# Mutational analysis of a minibinder against a NERD domain-containing protein

The target is a NERD domain-containing protein from Bacteroidales.

Target sequence: MKEFKESGLVFRFDDRWEVYQLDEEADYRQKICKQIPETRCIDFIGFNDADKILLFIEVKGFRGYGDKKNVQRLTGEKDDITVEIAQKVKDSLATIIGGARNSTNLPDVWKSHVGHLNDNGNLKVIAWVELDVSTENLLRRAKTNMSTRRKELRKRLTWLTSDVDILNTRAYNNELEGMEVSLI

Starting binder sequence: MKANSILAKVARHVLESDEEGKLDDDPSTEISADGLMRMGLIYFDENGKIQIATDEETAAYRAANS

Here is the predicted structure of the unmutated complex.
Amino acid sequence: MKEFKESGLVFRFDDRWEVYQLDEEADYRQKICKQIPETRCIDFIGFNDADKILLFIEVKGFRGYGDKKNVQRLTGEKDDITVEIAQKVKDSLATIIGGARNSTNLPDVWKSHVGHLNDNGNLKVIAWVELDVSTENLLRRAKTNMSTRRKELRKRLTWLTSDVDILNTRAYNNELEGMEVSLI
Amino acid sequence: MKANSILAKVARHVLESDEEGKLDDDPSTEISADGLMRMGLIYFDENGKIQIATDEETAAYRAANS
Repeated sequence: MKEFKESGLVFRFDDRWEVYQLDEEADYRQKICKQIPETRCIDFIGFNDADKILLFIEVKGFRGYGDKKNVQRLTGEKDDITVEIAQKVKDSLATIIGGARNSTNLPDVWKSHVGHLNDNGNLKVIAWVELDVSTENLLRRAKTNMSTRRKELRKRLTWLTSDVDILNTRAYNNELEGMEVSLI
Repeated sequence: MKANSILAKVARHVLESDEEGKLDDDPSTEISADGLMRMGLIYFDENGKIQIATDEETAAYRAANS
């Protein structure tokens, strides 16, 4: 089982998943991401050939930001996370597609990534948004706001995939086989 | 490229962006377009407009650029 730490979370994947963090792949960053700022790529790309799933995960950890800031982010008024996440999905696709011509340290990995884009039937996008609100009333408002943001993110990505979700440790019921997530 | 694949959807997005005159305004879509062209999956027609290559056109491109 492979473990990946991001924003106070541990993501654990079993052997059915081949997972890459785009920010951690030095050659990928130097050869591909120099045209797209680091902060514009998603956090994780996962490949599951057995189940025909290509997985993009973006992690937004808002723990320690305070209740007001977390709620404002989810309302979409100033710092609309759905715009940012939809852009990162597009940038990450561009990174993969543009990198397929690159023959340096990981050429077979990039060619495999393009193969998954052409052969796999489903791209799943997960925005993992972790909140630490202090009251049940604030939690209820955050859930409502998150439901609204989930609908908006799906709308922004309909050109690409309908399999889009916003999750957190409270809402995740192991819907994705072979992936476990816990707080540090 | 396979119909309804993610790659085909990106190619269509590139084509639509070009048709709307917005390709130059979107670095990510330009990078995707460049990658798709190098794979022989899209091309510029005689009017300078992006077209999605047929499988036969892709094969011909790859044979010429082995």

All structures and binding outcomes here are computed predictions, with no experimental measurement behind them.

## Round 1: S5Y

S5Y replaces a serine in the binder's N-terminal loop that rests against target N118. For the binder carrying S5Y, predicted association is strongly disfavored relative to the starting sequence, which remains the working design. The variant cannot be placed reliably on the target, so its contacts are unknown. The site may have too little room for an aromatic ring.

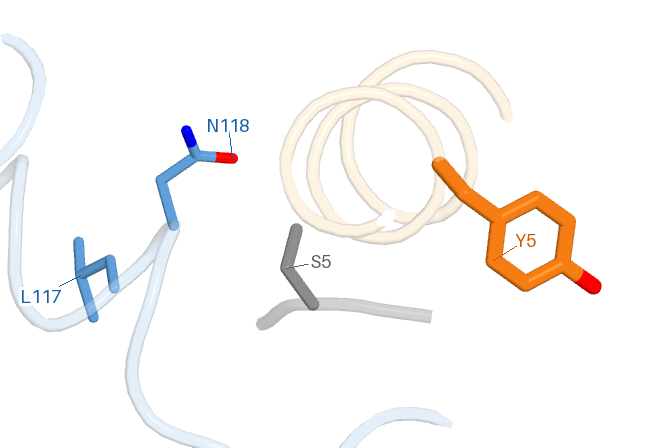
S5Y overlaid on the earlier pose near target L117 and N118, with the old side chain gray, the new one orange and target residues blue. Here and below, any dashes link polar atoms that lie close in one sampled model; a bond that most other predictions lack is treated as absent in the text.

## Round 2: I6R

I6R alters a helix 1 isoleucine that contacts target L117, L123 and L160 and shares a backbone hydrogen bond with L117. Following I6R, the binder is expected to bind far less tightly, and the mutation is dropped. No dependable complex emerges, plausibly because burying a charge among three leucines is costly.

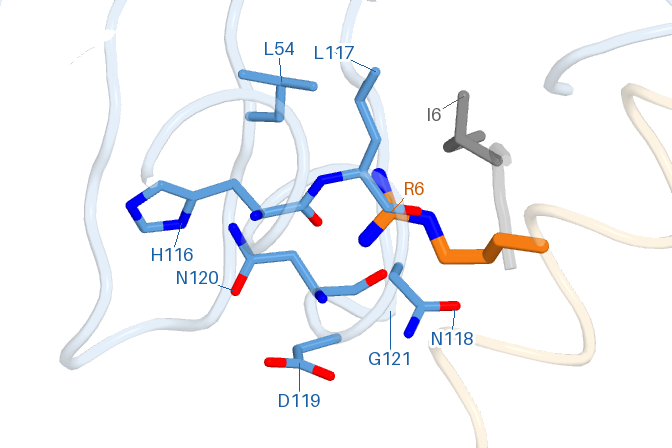
I6R overlaid on the earlier pose, with target L54 and H116 through G121.

## Round 3: K9V

K9V shortens a helix 1 lysine that lies against target L160 and hydrogen-bonds to its backbone. The K9V variant is predicted to bind much worse and is set aside. Its placement is uncertain, but valine has neither lysine's reach nor a side-chain hydrogen-bond donor, which may explain the loss.

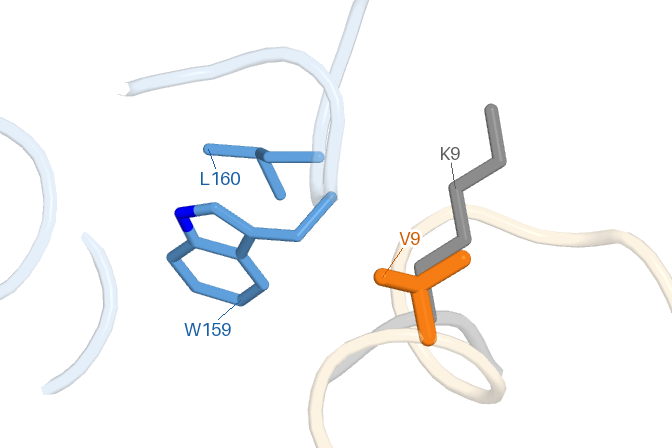
K9V beside target W159 and L160.

## Round 4: I6L, L7Y and K9H

I6L, L7Y and K9H all fall in helix 1. Binder I6 meets the target's leucine cluster, K9 reaches target L160, and L7 touches target I97, L117 and N118, with a backbone hydrogen bond to L117. For this triple mutant, modelled association is strongly disfavored, and the working design stands. No trustworthy binding mode results. Tyrosine may crowd its site and histidine may fall short of the target backbone, but the effects cannot be separated.

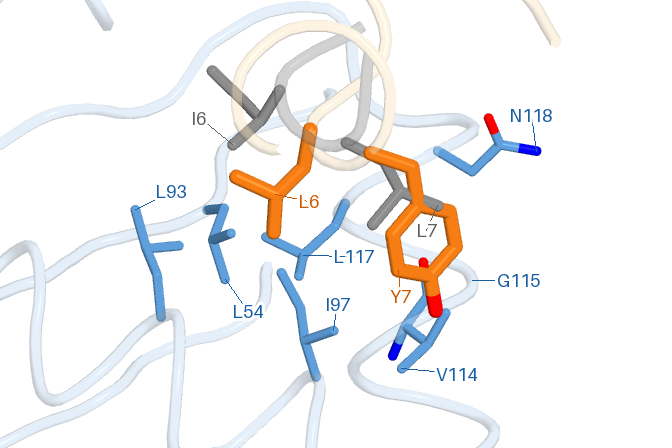
I6L and L7Y superimposed on the earlier pose, near target L54, L93, I97 and L117.

## Round 5: L7Q, S28G and L36I

L7Q and L36I change two binder leucines that contact target I97, while S28G removes a helix 2 hydroxyl bonded to target D91. Following these mutations, the binder is predicted to bind much less tightly, so none is kept. The new contacts are unresolved. A polar glutamine on a hydrophobic surface or a helix loosened by glycine could each contribute.

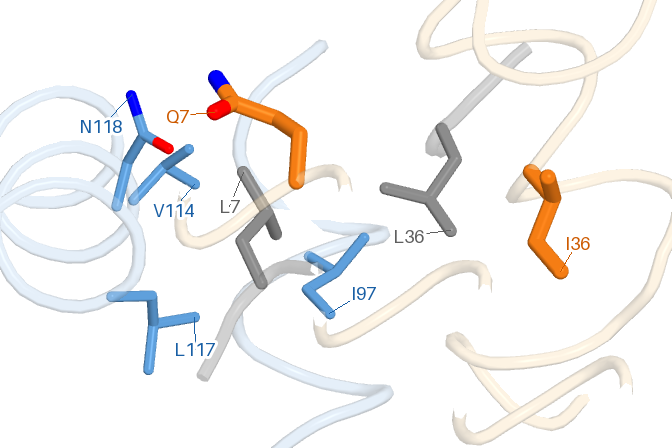
L7Q and L36I overlaid on the earlier pose, with target I97, V114, L117 and N118.

## Round 6: I6Y

I6Y puts an aromatic ring where binder I6 meets target L117, L123 and L160. The I6Y variant binds far worse in the prediction and is discarded. It has no well-defined position on the target. Since neutral tyrosine fares as poorly as arginine, the site probably restricts size and shape, and may also reject polar groups.

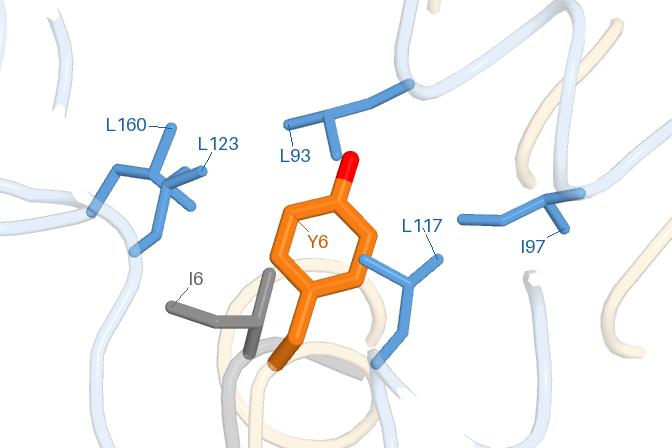
I6Y superimposed on the earlier pose among target L93, I97, L117, L123 and L160.

## Round 7: S5R

S5R places a long, charged side chain at the binder loop position touching target N118. For the binder carrying S5R, computed association is heavily disfavored, and serine stays. The bound arrangement is again uncertain. Tyrosine and arginine differ chemically but are both large, suggesting that this loop needs a small residue.

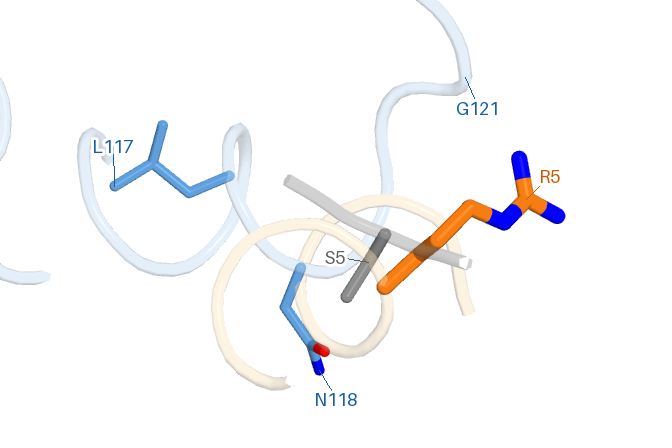
S5R overlaid on the earlier pose near target L117, N118 and G121.

## Round 8: L36F

L36F enlarges a helix 2 leucine that sits against target I97. Following L36F, the binder is expected to bind far less tightly, so leucine is retained. No reliable contacts can be assigned. Because phenylalanine preserves hydrophobicity, its bulk and rigid shape are the likelier problem.

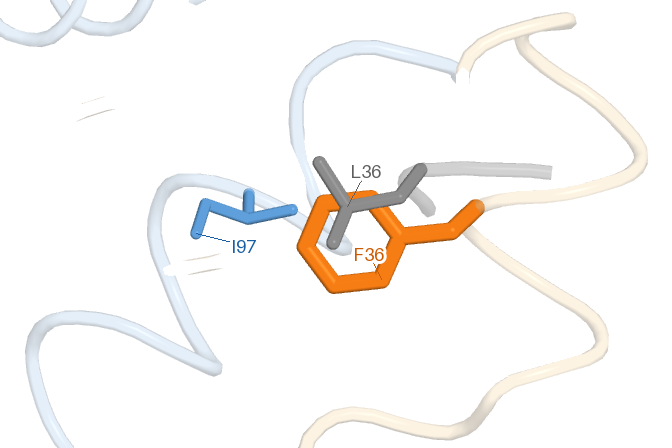
L36F superimposed on the earlier pose beside target I97.

## Round 9: P27R

P27R replaces a proline at the start of helix 2 that makes no consistent target contact. The P27R variant is predicted to bind better and becomes the working design. Binder R27 now leans on target P37, and binder I6 gains a backbone hydrogen bond with target N120. The longer side chain probably extends the interface, and removing proline may let the binder settle differently.

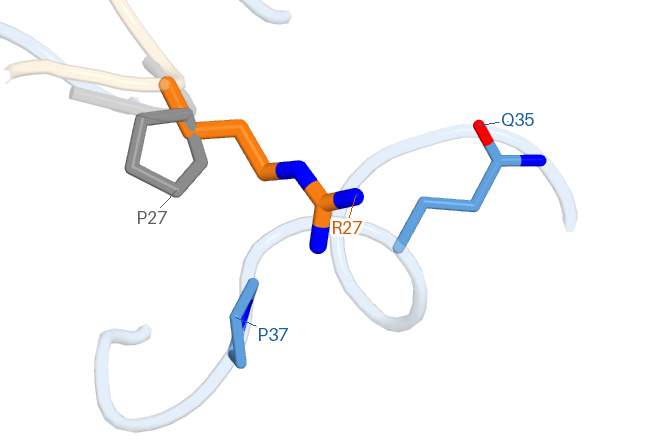
P27R with target Q35 and P37.

## Round 10: S32A

S32A removes the hydroxyl from a helix 2 serine that only grazes target L93, A94 and I97. For the binder carrying S32A, predicted association is about on par with the working design, which stays unchanged. Binder A32 sits against target A94, and binder H13 gains a hydrogen bond to target K90. Alanine suits this nonpolar patch but apparently adds too little to matter.

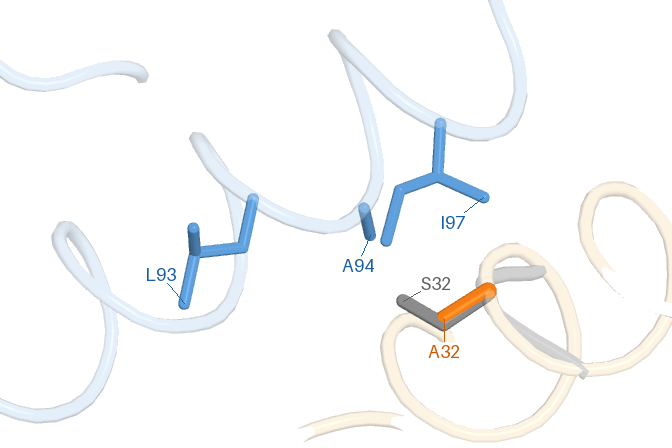
S32A facing target L93, A94 and I97.

## Round 11: D26N

D26N neutralizes a binder loop aspartate that forms a salt bridge with target K90. Following D26N, the binder is predicted to bind much less tightly, and aspartate stays. Binder N26 only brushes K90, and the backbone bond from binder I6 to target N120 disappears, although binder H13 gains a hydrogen bond to K90. Asparagine is nearly the same size as aspartate, so the lost charge is the likely cause.

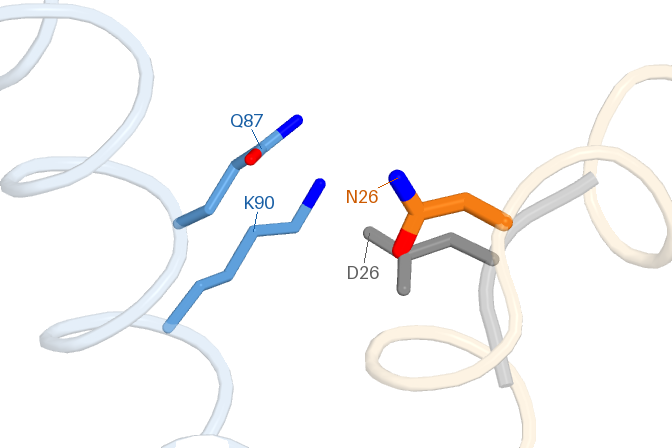
D26N near target Q87 and K90.

## Round 12: D25E, T29V and S32A

D25E changes a binder loop residue with no stable target contact, T29V alters a helix 2 residue that skims target K90, and S32A returns near target A94. This variant is expected to bind about as well as the working design and is not carried forward. Binder E25 and V29 engage no more than their predecessors, A32 again meets A94, and binder D26 now lies near the like-charged target D91. The changes may be individually minor or may offset one another.

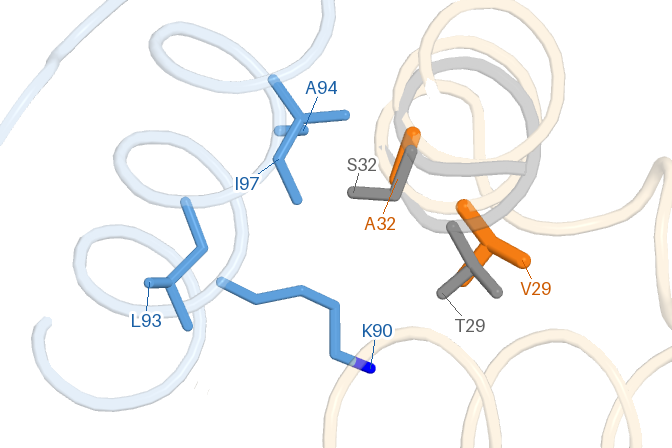
S32A and T29V with target K90, L93, A94 and I97.

## Round 13: I6T, H13L and D26E

I6T alters the isoleucine now touching target L117, G121 and L123. H13L replaces a helix 1 histidine resting on target W159, and D26E lengthens the partner of target K90. For this combination, modelled association is strongly disfavored, and it is dropped. No credible complex is obtained. Reduced hydrophobic contact or a displaced salt bridge could contribute, but no single cause is isolated.

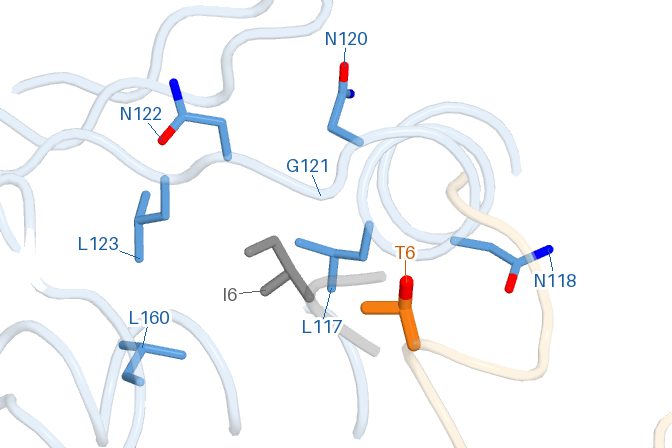
I6T overlaid on the earlier pose near target L117, N120, G121, L123 and L160.

## Round 14: L7K, T29I and R38Y

L7K adds a charge where binder L7 meets target I97, L117 and N118. In helix 2, T29I changes a marginal contact with target K90, and R38Y replaces an arginine lying against the like-charged target R101. Following these mutations, the binder is expected to bind far less tightly, and none is adopted. Its orientation is undetermined. Lysine at a hydrophobic site is a plausible cause, although L7 is never mutated alone.

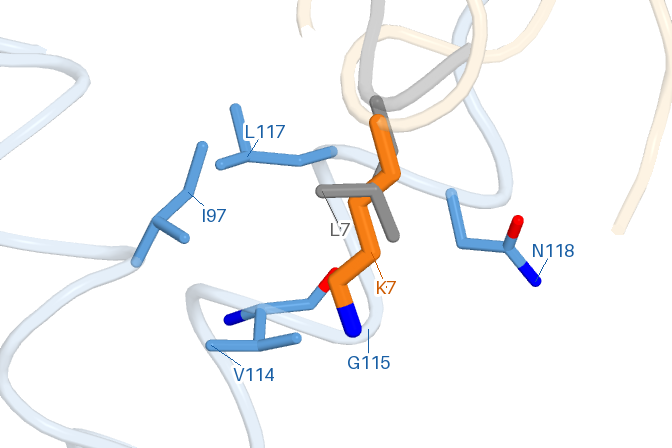
L7K superimposed on the earlier pose, with target I97, V114, L117 and N118.

## Round 15: K2D, R27L and R38G

K2D reverses the charge of a binder loop lysine that touches target N118 and forms a salt bridge with target D119. R27L and R38G remove the arginines contacting target P37 and R101, respectively. This variant is predicted to bind much worse and is rejected. Its interface cannot be modelled reliably. Repulsion from D119 is one possible reason, and glycine may also weaken helix 2.

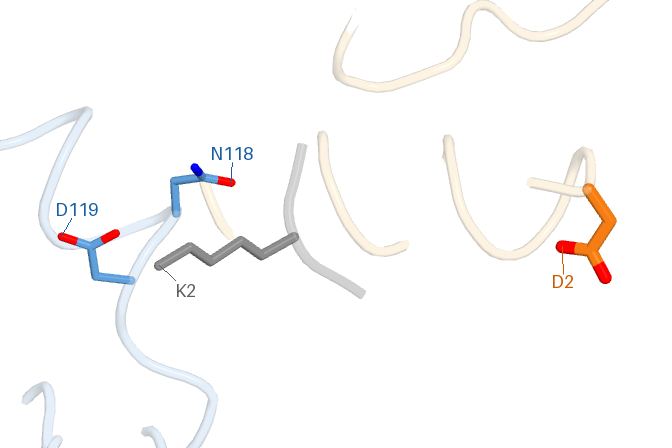
K2D overlaid on the earlier pose beside target N118 and D119.

## Round 16: E19R, S28A and R38F

E19R changes a helix 1 residue with no persistent target contact. S28A removes the hydroxyl bonded to target D91, and R38F replaces the arginine next to target R101. For the binder carrying all three, predicted association is favored over the working design, which it replaces.

Binder R19 remains unengaged, A28 still touches target K90 and D91 without the hydrogen bond, and F38 lies against R101. Relief of charge repulsion at R101 and alanine's preference for helices may both help, but neither mutation is tested alone. Binder H13 also gains a hydrogen bond to K90, which explains little, since it appears in rounds 10 and 11 without an improvement.

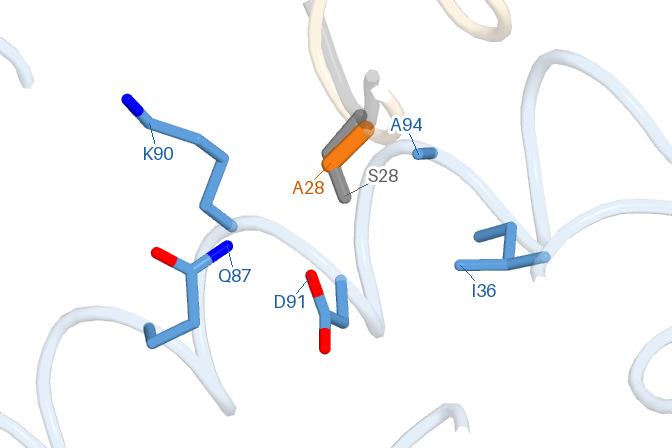
S28A with target I36, Q87, K90, D91 and A94.

## Final design and target preferences

The best design carries E19R, P27R, S28A and R38F. Its interface is modelled with confidence, and it is predicted to bind better than the starting binder.

Final sequence: MKANSILAKVARHVLESDREGKLDDDRATEISADGLMFMGLIYFDENGKIQIATDEETAAYRAANS

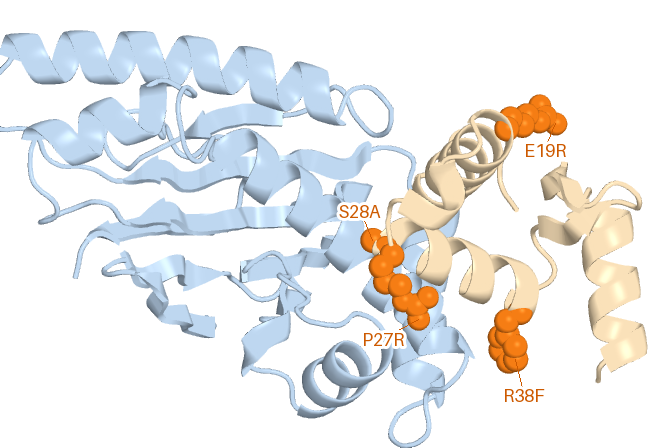
The final complex, with the target pale blue, the binder pale orange and side chains that differ from the start as orange spheres.

The predictions favor medium-sized aliphatic side chains over the target's hydrophobic surface. Binder I6 fits among target L54, L117, L123 and L160, while binder L7, V10 and L36 converge on target I97. Backbone hydrogen bonds to target L117 and N120 secure helix 1. Binder I31 and M39 add nonpolar contacts, though these, like V10, are untested.

Around this core, the predictions favor complementary charges, most clearly an aspartate at binder position 26 opposite target K90. Binder K2 and D34 pair with target D119 and R101, and position 9 appears to need a long hydrogen-bond donor to reach the target backbone. Arginine is preferred to proline at position 27, while A28 and F38 are supported only as a group with R19.

The models disfavor bulky residues at binder positions 5 and 6, phenylalanine at 36, valine at 9 and loss of the charge at 26. With less certainty, they also argue against polar residues at position 7 and an acid at position 2.